Engineer: The target is 2-amino-4-hydroxy-6-hydroxymethyldihydropteridine diphosphokinase from Actinomycetes.

Target sequence: MRAVISAGSNMEDSRAHLASVRAHFADVLVAASSLYATAPWGKTDQPDFLNQSLLIDAPLSPSQLLHQCQALEAAANRVRIERWGPRTLDVDIVDIEGFTSDDPVLTVPHPRAHLRAFVLAPWLELDPDATLGGERVADLLAGLDAEEREGVRRLED

Starting minibinder: DEEIEFVREALETVITALNILYDMEPKSPEEAEAQQRIISALKNIRWALRFELERLEREAARR

Backbone model:
Amino acid sequence: MRAVISAGSNMEDSRAHLASVRAHFADVLVAASSLYATAPWGKTDQPDFLNQSLLIDAPLSPSQLLHQCQALEAAANRVRIERWGPRTLDVDIVDIEGFTSDDPVLTVPHPRAHLRAFVLAPWLELDPDATLGGERVADLLAGLDAEEREGVRRLED
Amino acid sequence: DEEIEFVREALETVITALNILYDMEPKSPEEAEAQQRIISALKNIRWALRFELERLEREAARR
Repeated sequence: MRAVISAGSNMEDSRAHLASVRAHFADVLVAASSLYATAPWGKTDQPDFLNQSLLIDAPLSPSQLLHQCQALEAAANRVRIERWGPRTLDVDIVDIEGFTSDDPVLTVPHPRAHLRAFVLAPWLELDPDATLGGERVADLLAGLDAEEREGVRRLED
Repeated sequence: DEEIEFVREALETVITALNILYDMEPKSPEEAEAQQRIISALKNIRWALRFELERLEREAARR
């Protein structure tokens, strides 16, 4: 099963949390995107939100993949410095090749992916020919509001 | 701005609820299924609130 995973974090060591997601999928990882940052709007001292997308090819059912994504989120929560703080690790299924679902628990493709540059830009890096619901990811990204497109930047390193 | 603060508080509340749920260990397959339903719903709400918050902050920056 080939799937696209979007991982994002604004936790204090967000790079390490994203690295843990990659490490979890290392045996099935086809490609990982660059890190992408979303800058805070207005005047804020909050850290950037970092995103990275993964392309995996794994012998998992969609439900098994969802369980693993949630387990990674739970593990990050257990090691957080501030137990009930607002910082997070998010691990989301964006798309599964050859599979669709309207199940609210496991909606595939992700119902909001087409709205967000932090999903579409890393995905386009992984696969220039990617499609989401029959539309090219390149076209979806180009069609976003300029502020949405420009609000995400690819990081070097 | 009252609207920005309201949406930010809502987003932080949803994140806190997710953190609480991640701390819970289900005791049965039925509890695990219910937990997944609630987590999925809250993650969807978080996506919507983050989008709304960013929209409101962009509007405020233009004023």

Analyst: All structures and binding effects here are computed estimates that only experiments could confirm.

Engineer: What does K43→P + R46→T do? Binder K43 pairs with target E73 and D92, and binder R46 with target D90.

Analyst: Computed binding goes down sharply, with no reliable placement of the binder. Losing both charges probably hurts, and proline may distort the second helix.

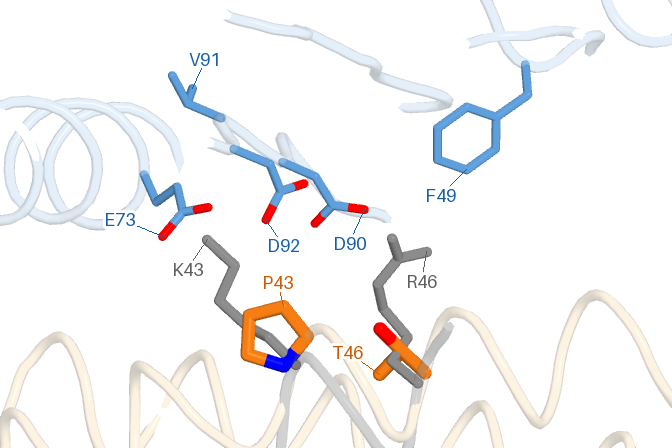
K43→P + R46→T overlaid on the earlier pose near target E73, D90 and D92, with old side chains gray, new ones orange and target residues blue. The close-ups each come from a single predicted structure, whose polar contacts are dashed; the description keeps to bonds found in a majority of the models.

Engineer: And W47→R? The tryptophan rests against target D92, H110, R112, R116, F118 and V119.

Analyst: The modelled interaction gets much weaker, and the pose is uncertain. Arginine likely fits poorly among the target's own arginines and hydrophobic side chains.

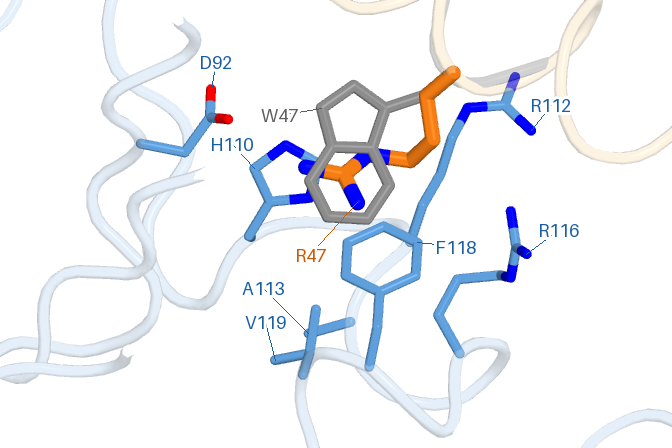
W47→R overlaid on the earlier pose near target H110, R112 and F118.

Engineer: What about Y22→L + N44→K? The tyrosine hydrogen-bonds to target E73 and touches A74 and N77; the asparagine grazes target P111 and R112.

Analyst: This variant is inferior by the score. Leucine meets target Q70 and A74, while lysine makes only glancing contact. The lost tyrosine hydrogen bond may contribute.

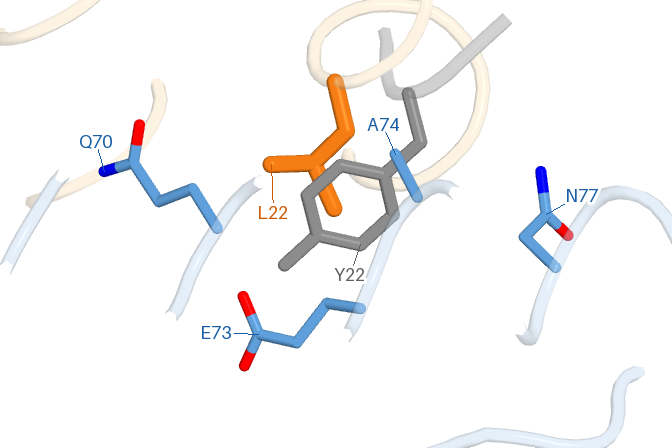
Y22→L beside target Q70, E73, A74 and N77.

Engineer: How does R46→K fare, at the salt bridge to target D90?

Analyst: Computed binding goes up, so this becomes the template, the design that further mutations build on. Lysine keeps the bridge and adds a hydrogen bond to target T88, suggesting that a shorter positive side chain fits better.

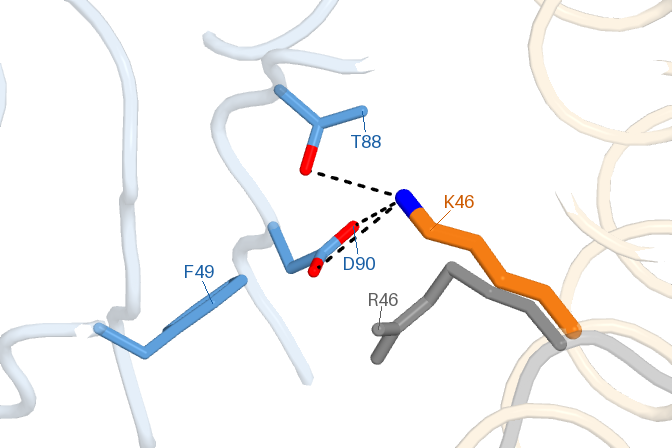
R46→K with target F49, T88 and D90.

Engineer: Next is I15→E + E57→Y. The isoleucine touches target P86 and T88, the glutamate target W41.

Analyst: The modelled interaction gets weaker. Tyrosine reaches target W41 and G42, but binder position 15 loses steady contact. Replacing its hydrophobic packing with a charge is a plausible cause.

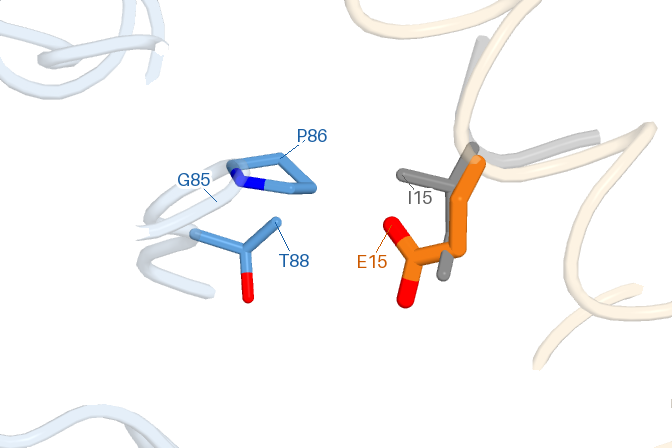
I15→E near target G85, P86 and T88.

Engineer: And K43→N + W47→K, changing the lysine bridging target E73 and D92 and the tryptophan against target H110 and F118?

Analyst: It is far inferior by the score, and no dependable pose emerges. Asparagine lacks the charge and lysine the broad ring; either loss could matter.

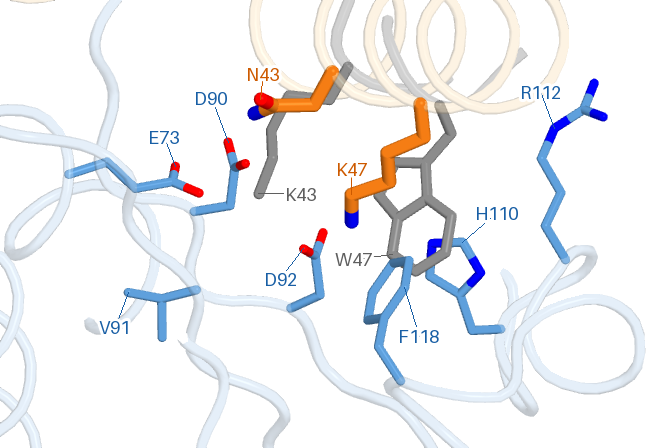
K43→N + W47→K overlaid on the earlier pose near target E73, D92 and H110.

Engineer: What happens with I15→V + W47→V? The isoleucine lies on target P86 and T88; the tryptophan hydrogen-bonds to target D92 and H110.

Analyst: Computed binding drops steeply, leaving the placement unclear. Valine is hydrophobic but probably too small for one or both sites.

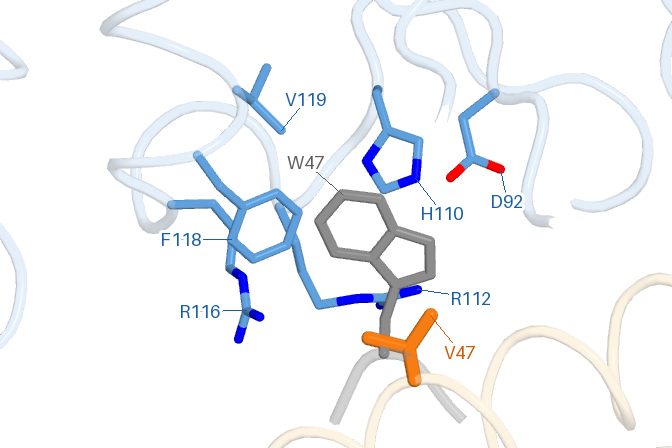
W47→V among target D92, H110 and F118.

Engineer: Consider D23→F + R50→Y. The aspartate hydrogen-bonds to target N77; the arginine lies against target F49 and F118, near R116.

Analyst: The modelled interaction becomes much weaker. Phenylalanine hardly engages, tyrosine keeps only target F49, and binder N19 loses target N77. These losses seem to outweigh any relief of repulsion between the arginines.

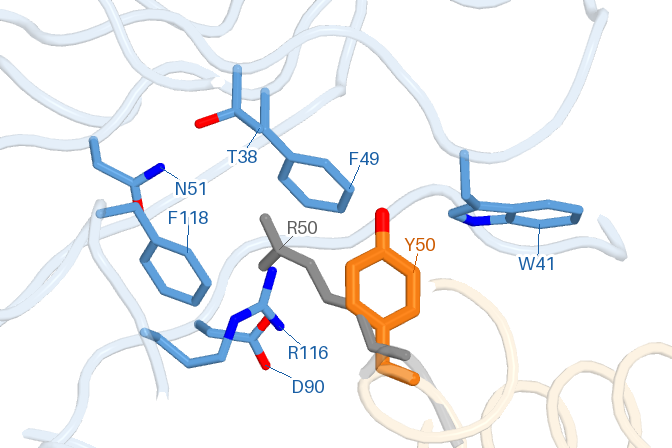
R50→Y near target F49, R116 and F118.

Engineer: What of F51→Y, where the ring leans on target R116?

Analyst: Computed binding is essentially level, so the template keeps phenylalanine. Tyrosine makes the same contact, its hydroxyl apparently adding little.

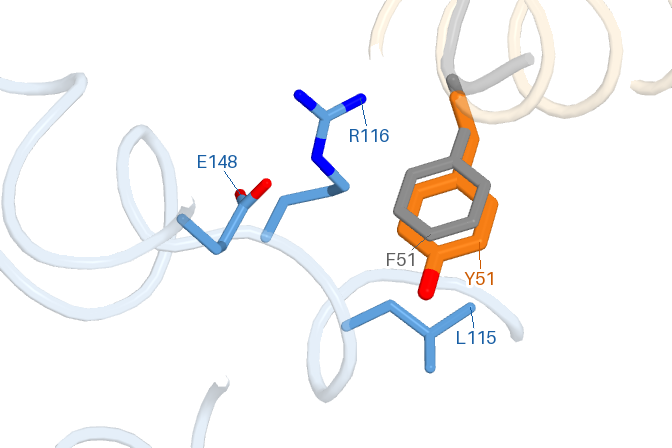
F51→Y beside target L115, R116 and E148.

Engineer: And Q36→F? The glutamine touches target L66.

Analyst: The modelled interaction gets stronger, and the mutation joins the template. Phenylalanine spreads across target L66, H67, Q70 and V105, and its backbone hydrogen-bonds to Q70. Engaging more of this patch probably helps.

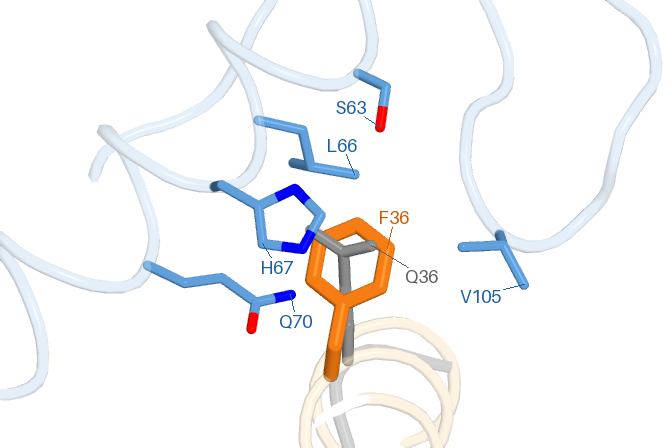
Q36→F with target L66, H67, Q70 and V105.

Engineer: Then what does F36→S do on that same patch?

Analyst: The two are about equal by the score, and phenylalanine stays. Serine hydrogen-bonds to target H67 and Q70, so polar bonds can apparently substitute for ring packing here.

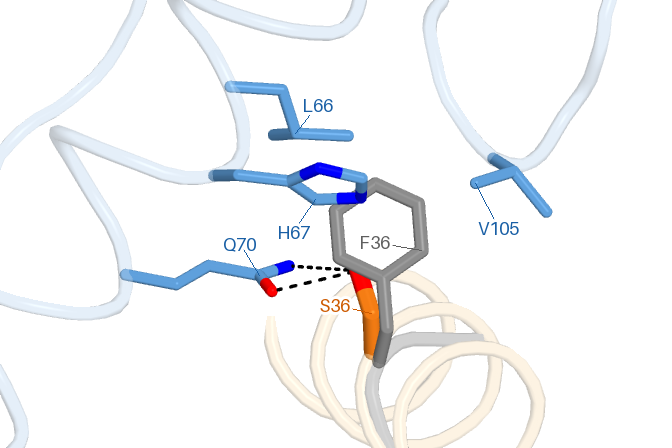
F36→S with target H67 and Q70.

Engineer: How about Y22→H + K43→R? Both original residues bond to target E73.

Analyst: Computed binding goes down. Arginine keeps the salt bridges, but histidine packs without tyrosine's hydrogen bond, and binder F36 and S40 lose hydrogen bonds too. Either mutation could be responsible.

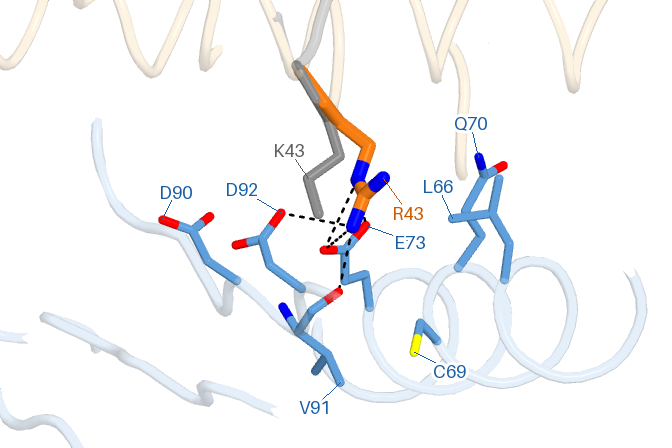
K43→R near target Q70, E73 and D92.

Engineer: What follows from E12→R? In the starting design, that glutamate touches target P86.

Analyst: The variant is far inferior by the score, with no trustworthy pose. The charge reversal may be unfavorable beside this arginine-rich target loop.

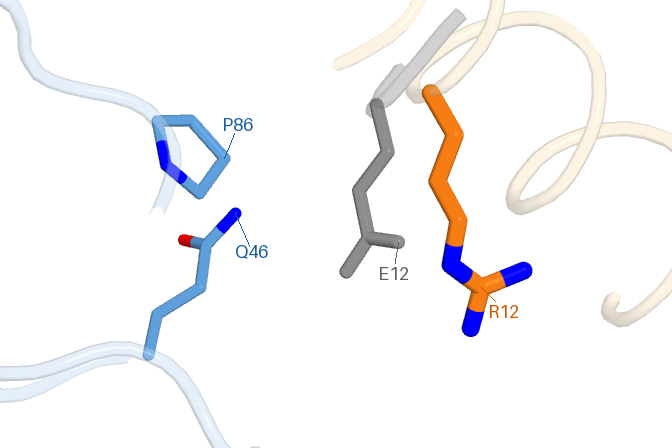
E12→R near target Q46 and P86.

Engineer: And A17→G + Q35→R? Neither original residue has a steady target contact.

Analyst: It is superior by the score, and both mutations enter the template. Glycine makes no steady contact and arginine only brushes target A74, so the contacts do not explain the gain.

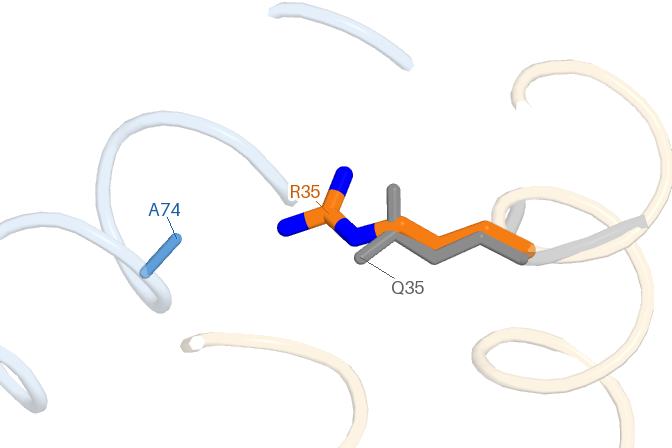
Q35→R near target A74.

Engineer: What about I39→F, where isoleucine sits against target Q70?

Analyst: Computed binding falls a long way. The ring also reaches target E73, but hydrogen bonds vanish from binder F36 to target Q70 and from binder K43 to target V91. The extra bulk probably displaces its neighbors.

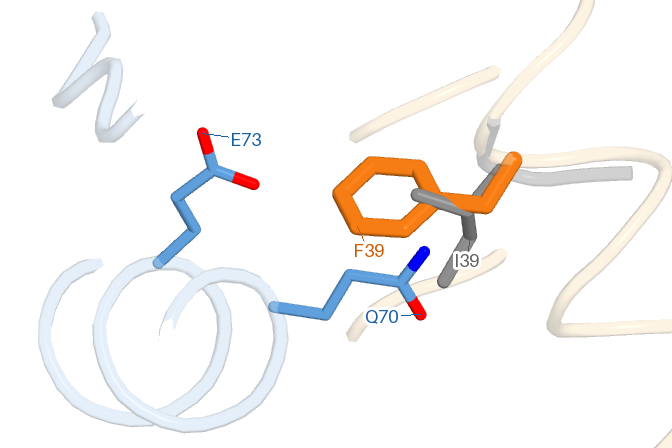
I39→F beside target Q70 and E73.

Engineer: Take R8→N + I15→W. The arginine skims target G42 and K43; the isoleucine nestles against target W41, P86 and T88.

Analyst: The modelled interaction gets far weaker. Asparagine remains peripheral, tryptophan contacts target R87 and D90 instead, and binder K46 loses its hydrogen bond to target T88. The ring may be too large for isoleucine's site.

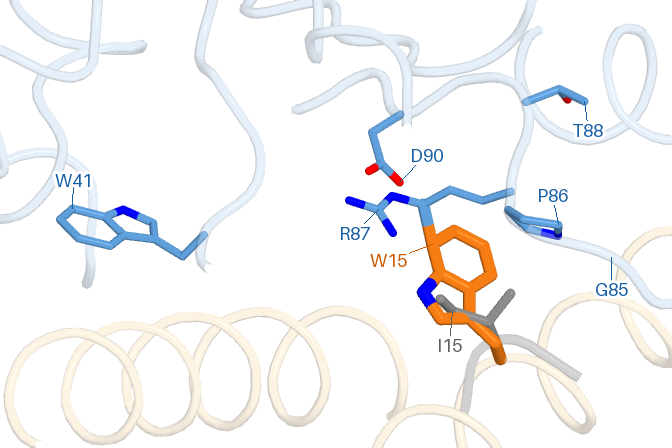
I15→W among target W41, P86, R87, T88 and D90.

Engineer: What does K43→R do alone? The lysine bridges target E73 and D92 and bonds to the V91 backbone.

Analyst: Computed binding goes down greatly. Arginine keeps those contacts, so they do not explain the drop. Binder K46 loses its bond to target T88 while binder R50 pairs with target D90, hinting at an unfavorable rearrangement.

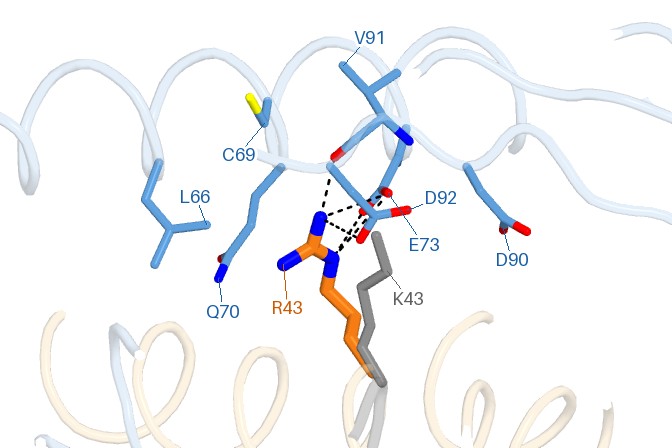
K43→R with target E73, V91 and D92.

Engineer: And D23→N + F51→Y? The aspartate pairs with target R83; the phenylalanine touches target L115 and R116.

Analyst: The modelled interaction hardly changes, and the template stands. Tyrosine preserves the packing while asparagine gives up the salt bridge, which therefore looks dispensable.

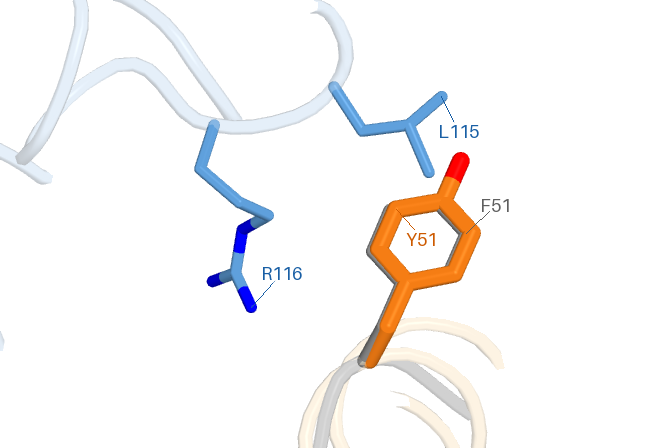
F51→Y against target L115 and R116.

Engineer: Which design is best overall?

Analyst: The one carrying A17→G + Q35→R + Q36→F + R46→K, whose computed binding is far above the starting design's.

Final sequence: DEEIEFVREALETVITGLNILYDMEPKSPEEAEARFRIISALKNIKWALRFELERLEREAARR

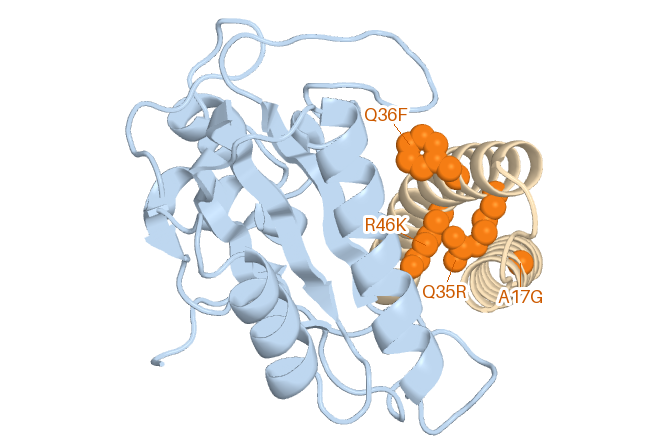
The final complex, with the target pale blue, the binder pale orange and side chains that differ from the start as orange spheres.

Engineer: So what does this target want from a binder?

Analyst: On the binder's second helix, the predictions favor lysine at 43 for target E73 and D92, lysine at 46 for target T88 and D90, and tryptophan at 47 for the site around target H110 and F118. Binder position 36 can take phenylalanine or serine, and 51 phenylalanine or tyrosine. They also favor keeping binder E12 and I39 and, less certainly because the evidence comes from paired mutations, I15, Y22 and R50.

They disfavor arginine at binder positions 12, 43 and 47, a bulky ring at 39, and probably a negative charge or large ring at 15 or a proline within the second helix.